Q: The target is a methylated-DNA--protein-cysteine methyltransferase from the Bacteroidota/Chlorobiota group, possibly one domain of it: MGSSWRNLSTPIGWIQLEASEGFLTKLDFLGEEPKDKGHSIDDPKDEEILEKTANQLDQYFQKKIQRFDLPLNPQGTIFQQRIWKILQQIPYGHTWTYKELAVAYGDVLAIRAVGKANGANPIPIIIPCHRVIGANGHLIGYSGGLERKIALLTLEGSTLF

The starting design is an 80-residue minibinder: MTLEELQAKADFLKVQIILEKAKMIVYGMGMKKARAEVAAGIRVAENRREDRRLQRKYREAKAEMERLQRELREVERAMQ

Predicted starting complex, target first:
Amino acid sequence: MGSSWRNLSTPIGWIQLEASEGFLTKLDFLGEEPKDKGHSIDDPKDEEILEKTANQLDQYFQKKIQRFDLPLNPQGTIFQQRIWKILQQIPYGHTWTYKELAVAYGDVLAIRAVGKANGANPIPIIIPCHRVIGANGHLIGYSGGLERKIALLTLEGSTLF
Amino acid sequence: MTLEELQAKADFLKVQIILEKAKMIVYGMGMKKARAEVAAGIRVAENRREDRRLQRKYREAKAEMERLQRELREVERAMQ
């Protein structure tokens, strides 16, 4: 246990933020408006992080910031965590292919593995897995749905069509 | 509402509109695929059903986009 959460309305749908030990750990798309629009604080350090995250998401959707400044602790394998750190190097308004992500990791033969790690990102939007696209600009998938991926790329000025 | 609050609401609506347009793109791609498969004789009944489902989704997204656009115009008018 030991995690705090907050539900938040965004213009691309409701999300749930989770924090633990003063770090943001998860962002989930909820699919529908939740019945409980509140929060639960398990660790006092988490309250500040959840508030800071909500504020930066608001600023992001208002196009006032292009980068997030948040303490992140996404849970995963050492490999997944390395990929998620590399994703944070993809600039706002730009995209990388899955091959480019594999090259950045240091193993061009790892394309399928980096793609799987990209899709397993527990903190979408903030860790910019939406900025990774298929060869020739094809959109392959996104944990929040292809429509949200297109919306985020459009917002960031990365129009592919 | 203050001007700052109106601007924040307008920005929120603009992104909601982007999402509805993105939905229409995705549903349109799905309809095109389903229709091509019907024409090729592939899973015809299933693909006809999927095409009808996606048409409904597309119309719903379009209607919501238009509603949001009207709301955005009201907010912009209030800022004048």

Where do they meet?

A: None of these binders has been made or assayed, so all structures and binding effects are predictions. The binder's first helix, from Asp11 to Val26, lies across a target loop (Thr10 to Ile12), helical Phe61 and Gln62, and the target helix carrying Leu146 to Thr154. Changes are always to the binder, and each design is compared with the baseline, the best so far.

Q: What is the expected outcome of Gln16Val/Ala22Ile/Lys23Glu?

A: Probably much diminished binding. In the baseline, binder Gln16 meets target Pro11, Ala22 sits against target Glu147, Ile150 and Ala151, and Lys23 lies on that same glutamate. The variant has no reliable placement. Crowding at 22 and charge repulsion at 23 are plausible causes.

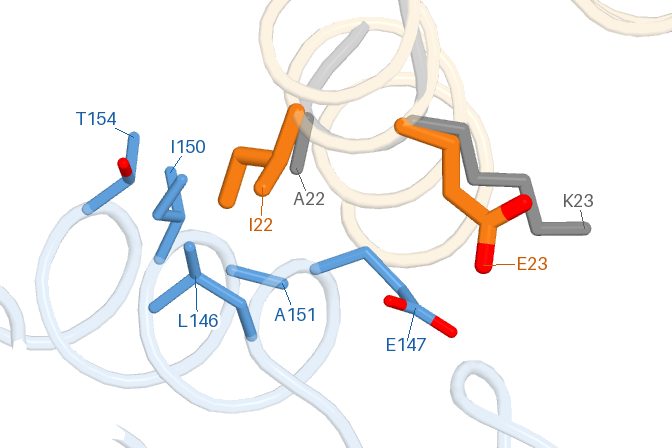
Ala22Ile and Lys23Glu overlaid on the baseline pose near target Glu147, Ile150 and Ala151, with old side chains gray, new ones orange and target residues blue. Throughout, dashed lines are the polar contacts of just the one model drawn; a bond that most other predictions lack is treated as absent in the text.

Q: Is Phe12Arg/Val15Asn/Ala22Val a stronger or weaker binder than the baseline?

A: Far weaker, as predicted, with no dependable pose. Binder Phe12 and Val15 originally cover target Pro11, also reaching Thr10 and Phe61 respectively. Polar replacements may suit this largely nonpolar patch poorly, and valine may crowd binder position 22.

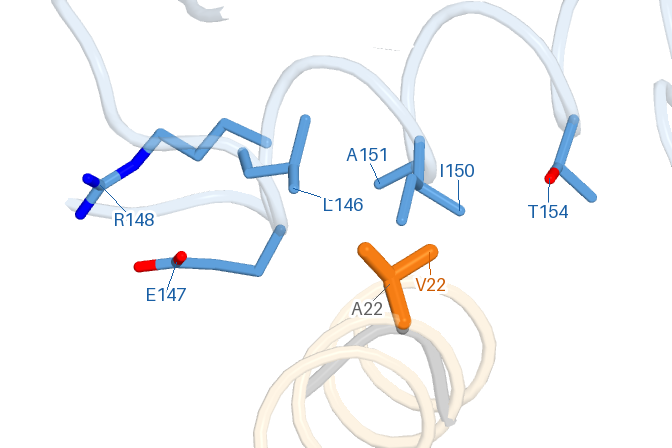
Ala22Val overlaid on the baseline pose beside target Glu147, Ile150 and Ala151.

Q: Does Phe12Val/Gln16Tyr damage binding?

A: It does; predicted binding suffers badly. Both original residues rest on target Pro11. Shrinking one and enlarging the other could spoil the fit around that loop, though the new contacts are uncertain.

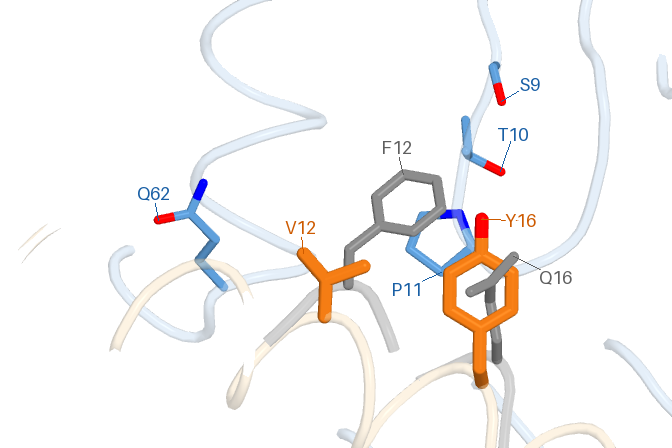
Phe12Val and Gln16Tyr near target Thr10 and Pro11.

Q: What should I expect from Ile18Val/Ala22Phe/Ile25Phe?

A: Probably a large loss of binding, with no clear docking position. Binder Ile18 normally leans on target Ala151 and Thr154, while Ile25 grazes target Ile150. A ring may not fit where binder Ala22 sits, but that change isn't isolated.

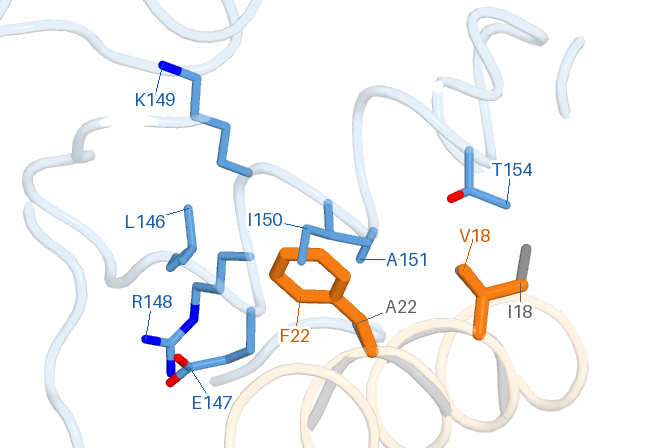
Ala22Phe and Ile18Val overlaid on the baseline pose along target Glu147, Ile150, Ala151 and Thr154.

Q: Is Phe12Leu/Leu19Val/Lys23Arg stronger or weaker?

A: Much weaker in the prediction, and its placement is unresolved. Binder Leu19 originally nestles among target Ile12, Glu147, Arg148 and Ala151. Valine may underfill that space, while leucine at 12 offers the target loop less surface.

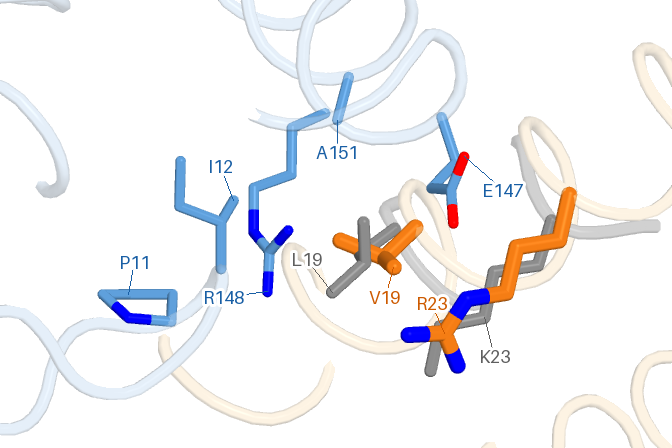
Leu19Val and Lys23Arg near target Ile12, Glu147 and Arg148.

Q: Does Gln16Leu/Lys23Gln hurt binding?

A: It does; modelled binding drops sharply. The original residues touch target Pro11 and Glu147 respectively, and no trustworthy pose emerges without them. Losing the positive charge beside that glutamate may contribute.

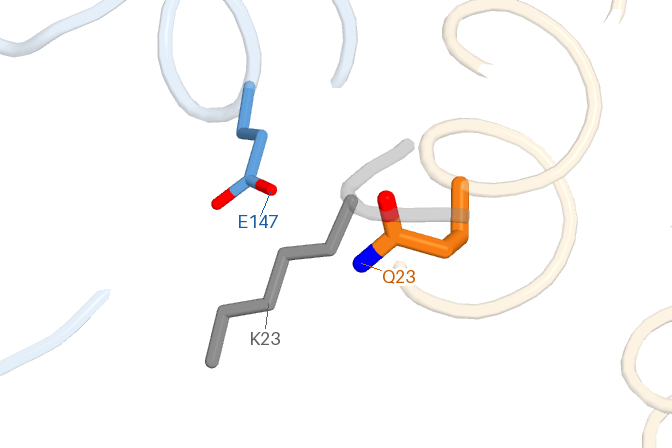
Lys23Gln beside target Glu147.

Q: What is the likely outcome of Val15Thr/Leu19Glu?

A: Greatly diminished binding is expected, with no settled arrangement. Threonine adds a hydroxyl where valine meets target Pro11 and Phe61. Glutamate puts a charge in leucine's place by target Ile12 and Glu147, where burying it is probably costly.

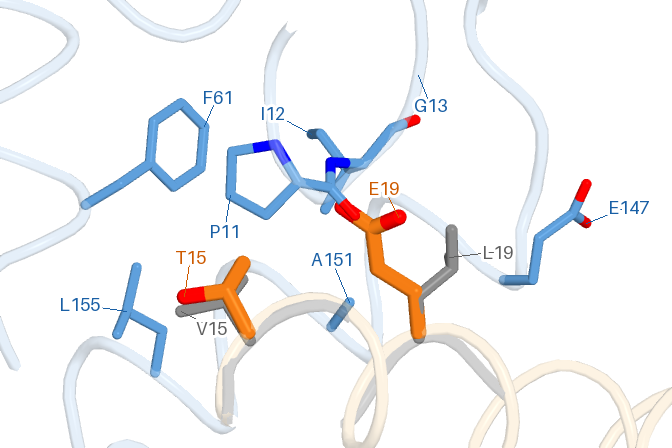
Leu19Glu and Val15Thr overlaid on the baseline pose near target Pro11, Ile12, Phe61 and Glu147.

Q: Does Phe12Trp/Lys14Glu/Leu19Tyr bind more strongly or more weakly?

A: Far more weakly, by prediction. Binder Lys14 has no lasting target contact in the baseline, so suspicion falls on the bulkier rings at 12 and 19, beside the target loop. Without a reliable pose, that remains an inference.

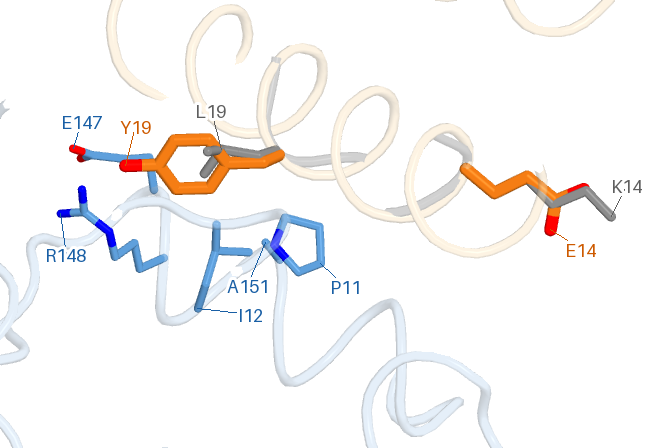
Leu19Tyr and Lys14Glu overlaid on the baseline pose, with target Ile12, Glu147 and Arg148.

Q: Is binding damaged by Phe12Arg/Ile18Leu/Leu19Val?

A: It is; computed binding suffers heavily, and the new contacts are unclear. The design removes the ring from target Thr10 and Pro11 and reshapes two side chains on target Ala151, possibly loosening both patches.

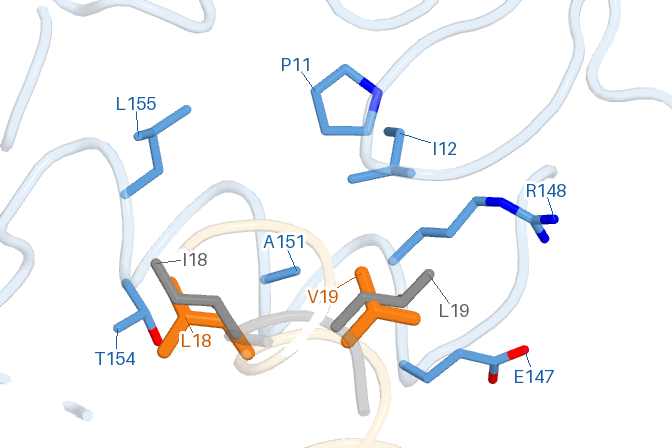
Leu19Val and Ile18Leu near target Ile12, Ala151 and Thr154.

Q: What is expected of Phe12His/Leu19Tyr/Lys23His?

A: Probably much poorer binding, without a well-defined pose. Two hydrophobic contacts with the target loop become more polar, and mostly neutral histidine replaces the lysine beside target Glu147. Any of these could matter.

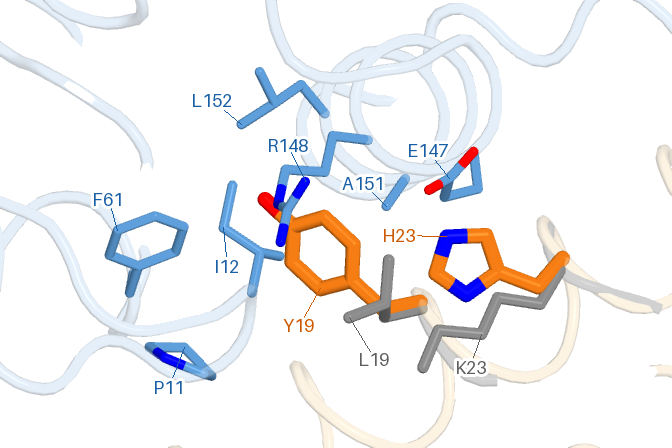
Leu19Tyr and Lys23His overlaid on the baseline pose near target Ile12, Glu147 and Arg148.

Q: Is Leu19Phe/Ile25Met/Lys62Arg stronger or weaker than the baseline?

A: Stronger, as modelled, so it becomes the baseline. Binder Phe19 keeps leucine's target neighbours, Ile12, Glu147, Arg148 and Ala151, and may fill the space between them better. Binder Met25 only brushes target Ile150, as isoleucine does, and position 62, on the binder's second helix, makes no consistent contact either way. Phenylalanine is the likeliest contributor, though it isn't isolated.

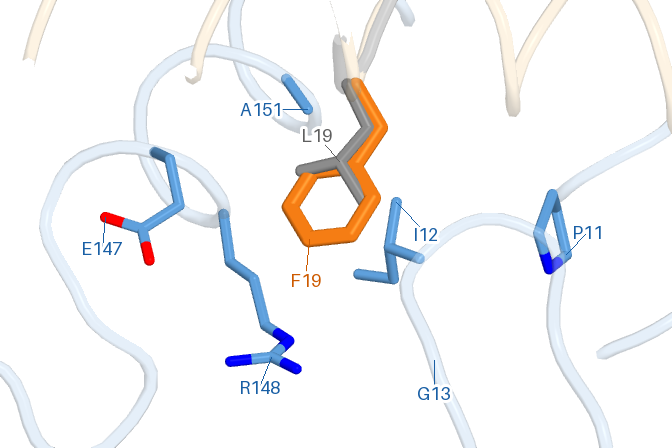
Leu19Phe among target Ile12, Glu147, Arg148 and Ala151.

Q: Does Phe12Leu/Phe19Val damage binding?

A: It does; predicted binding falls steeply, leaving no credible pose. The rings against target Pro11 and Ile12 both give way to smaller side chains, which probably cover too little surface.

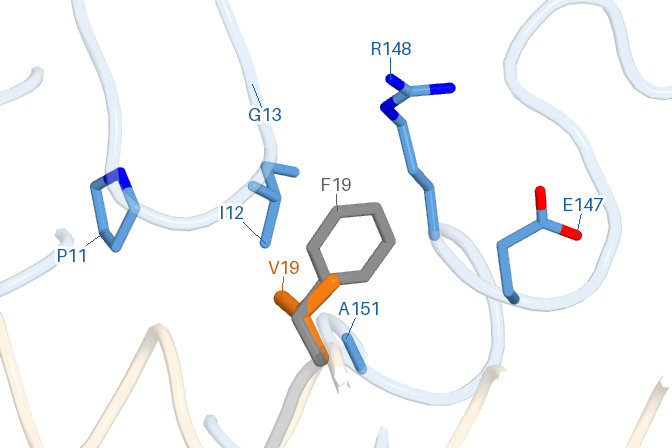
Phe19Val overlaid on the baseline pose near target Ile12, Arg148 and Ala151.

Q: What outcome is expected for Gln16Arg/Phe19Trp/Lys23Arg?

A: Probably severely diminished binding, with uncertain placement. Tryptophan may exceed the room phenylalanine occupies by target Ile12. The arginines could also disturb the original contacts with target Pro11 and Glu147.

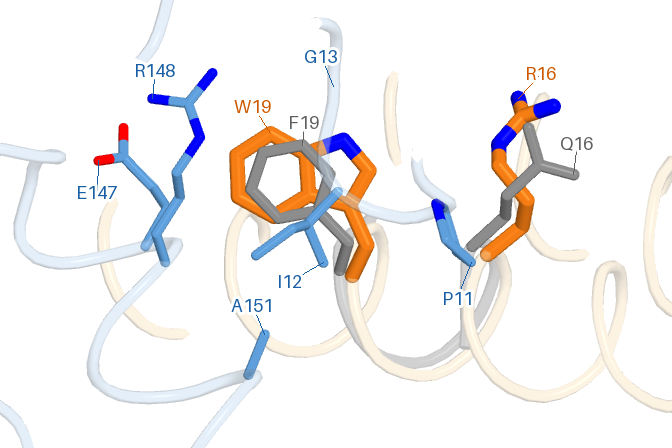
Phe19Trp and Gln16Arg near target Pro11, Ile12 and Glu147.

Q: Is Asp11Leu/Phe12Pro stronger or weaker?

A: Weaker, by prediction. Binder Leu11 keeps aspartate's contact with target Gln62 and adds target Lys63. But proline only skims target Pro11 and Gln62, losing phenylalanine's packing on the loop, and it may also distort the binder's helix.

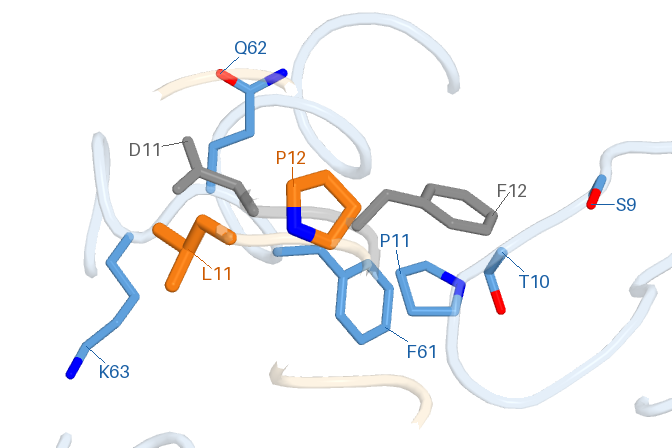
Asp11Leu and Phe12Pro near target Thr10, Pro11, Gln62 and Lys63.

Q: Does Ile18Met/Phe19Ala/Val26Ile harm binding?

A: It does; modelled binding suffers greatly, and the binder docks differently. Position 18 moves from target Ala151 and Thr154 to Leu146, Glu147 and Ile150, while 26 moves from target Leu146 and Glu147 to Thr154 and Leu155. Binder Ala19 leaves its pocket for target Phe161, suggesting that a large side chain here helps set the pose.

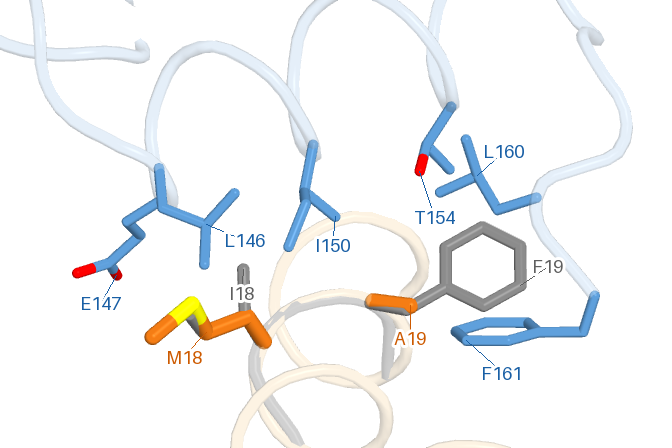
Phe19Ala and Ile18Met near target Leu146, Ile150 and Phe161, with the old binder overlaid on the new pose.

Q: What is the expected outcome of Gly30Tyr/Glu76Leu?

A: Probably improved binding, and both changes join the baseline. Binder Tyr30 lightly touches target Leu146, where glycine makes no regular contact. Position 76, on the second helix, stays out of the interface. So slight a contact explains little; replacing glycine may also steady the helix.

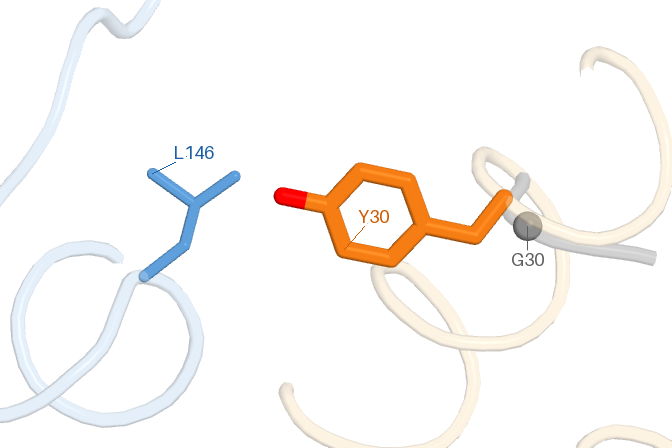
Gly30Tyr beside target Leu146.

Q: Is Asp11Ala/Val26Ala a stronger or weaker binder?

A: Stronger in the prediction, making it the new baseline. Binder Ala11 still meets target Gln62, and Ala26 still meets target Leu146 and Glu147. Binder Met29 and Tyr30 now settle against that leucine too. Less bulk at 26 may let the helix approach more closely, though either alanine could contribute.

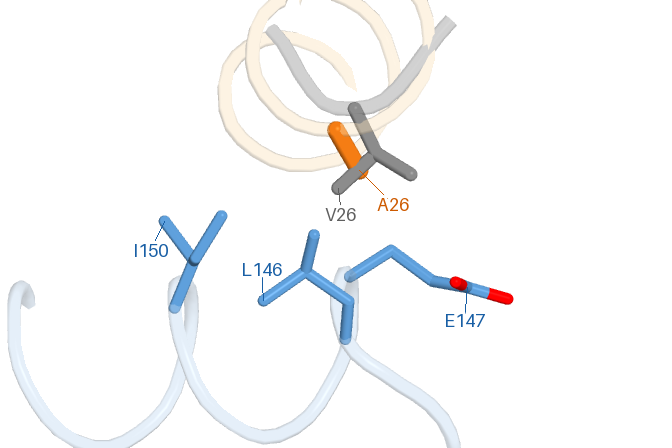
Val26Ala near target Leu146, Glu147 and Ile150.

Q: Does Ile18Ala/Phe19Tyr damage binding?

A: It does; computed binding is far poorer. Binder Tyr19 retains phenylalanine's contacts and adds a hydrogen bond to target Arg148, but Ala18 loses isoleucine's hold on target Ala151 and Thr154. The bond apparently cannot offset the lost packing, the cost of burying a hydroxyl, or both.

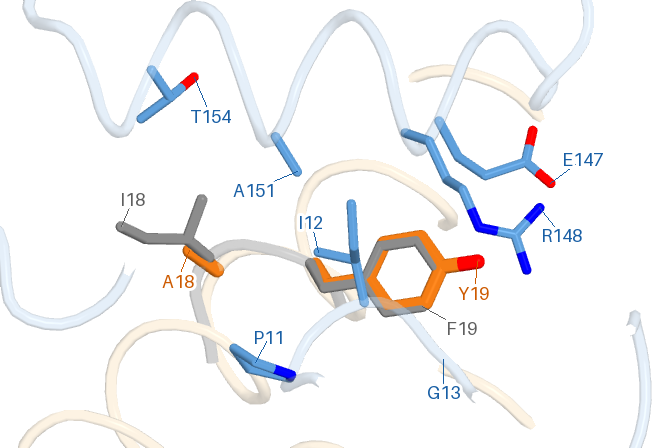
Phe19Tyr and Ile18Ala near target Arg148, Ala151 and Thr154.

Q: Which design comes out best overall?

A: The one carrying Asp11Ala/Leu19Phe/Ile25Met/Val26Ala/Gly30Tyr/Lys62Arg/Glu76Leu. It is predicted to bind far better than the start, with a confidently modelled interface. Its sequence is: MTLEELQAKAAFLKVQIIFEKAKMMAYGMYMKKARAEVAAGIRVAENRREDRRLQRKYREARAEMERLQRELREVLRAMQ

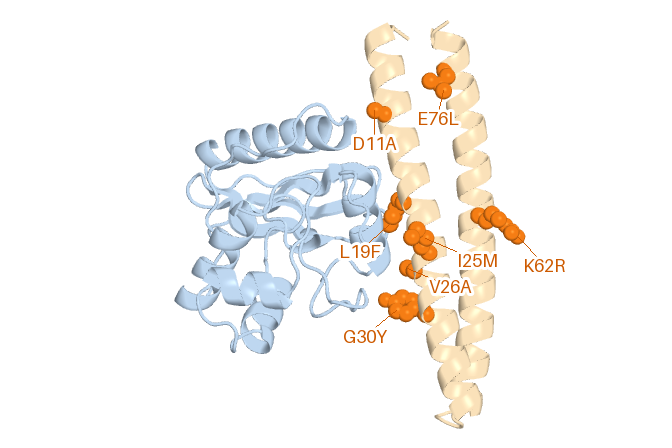
The whole final complex, with the target pale blue, the binder pale orange and side chains that differ from the start as orange spheres.

Q: What does this target want from a binder?

A: The predictions favor a mostly hydrophobic helix face. Binder Phe12 and Val15 cover target Pro11, Ile18 rests on target Ala151 and Thr154, and Phe19 fits between target Ile12 and the neighbouring helix. Polar Gln16 and positive Lys23 flank this binder face. Alanines at binder positions 11, 22 and 26 appear to suit close approach, while Met25 reaches target Ile150 and Phe161, and Met29 and Tyr30 cover target Leu146.

The predictions disfavor designs that replace binder Phe12, Gln16, Ile18 or Lys23, make 15 polar, enlarge 22, or put something small, polar or as large as tryptophan at 19. Because the changes always come in groups, each of these preferences is an inference.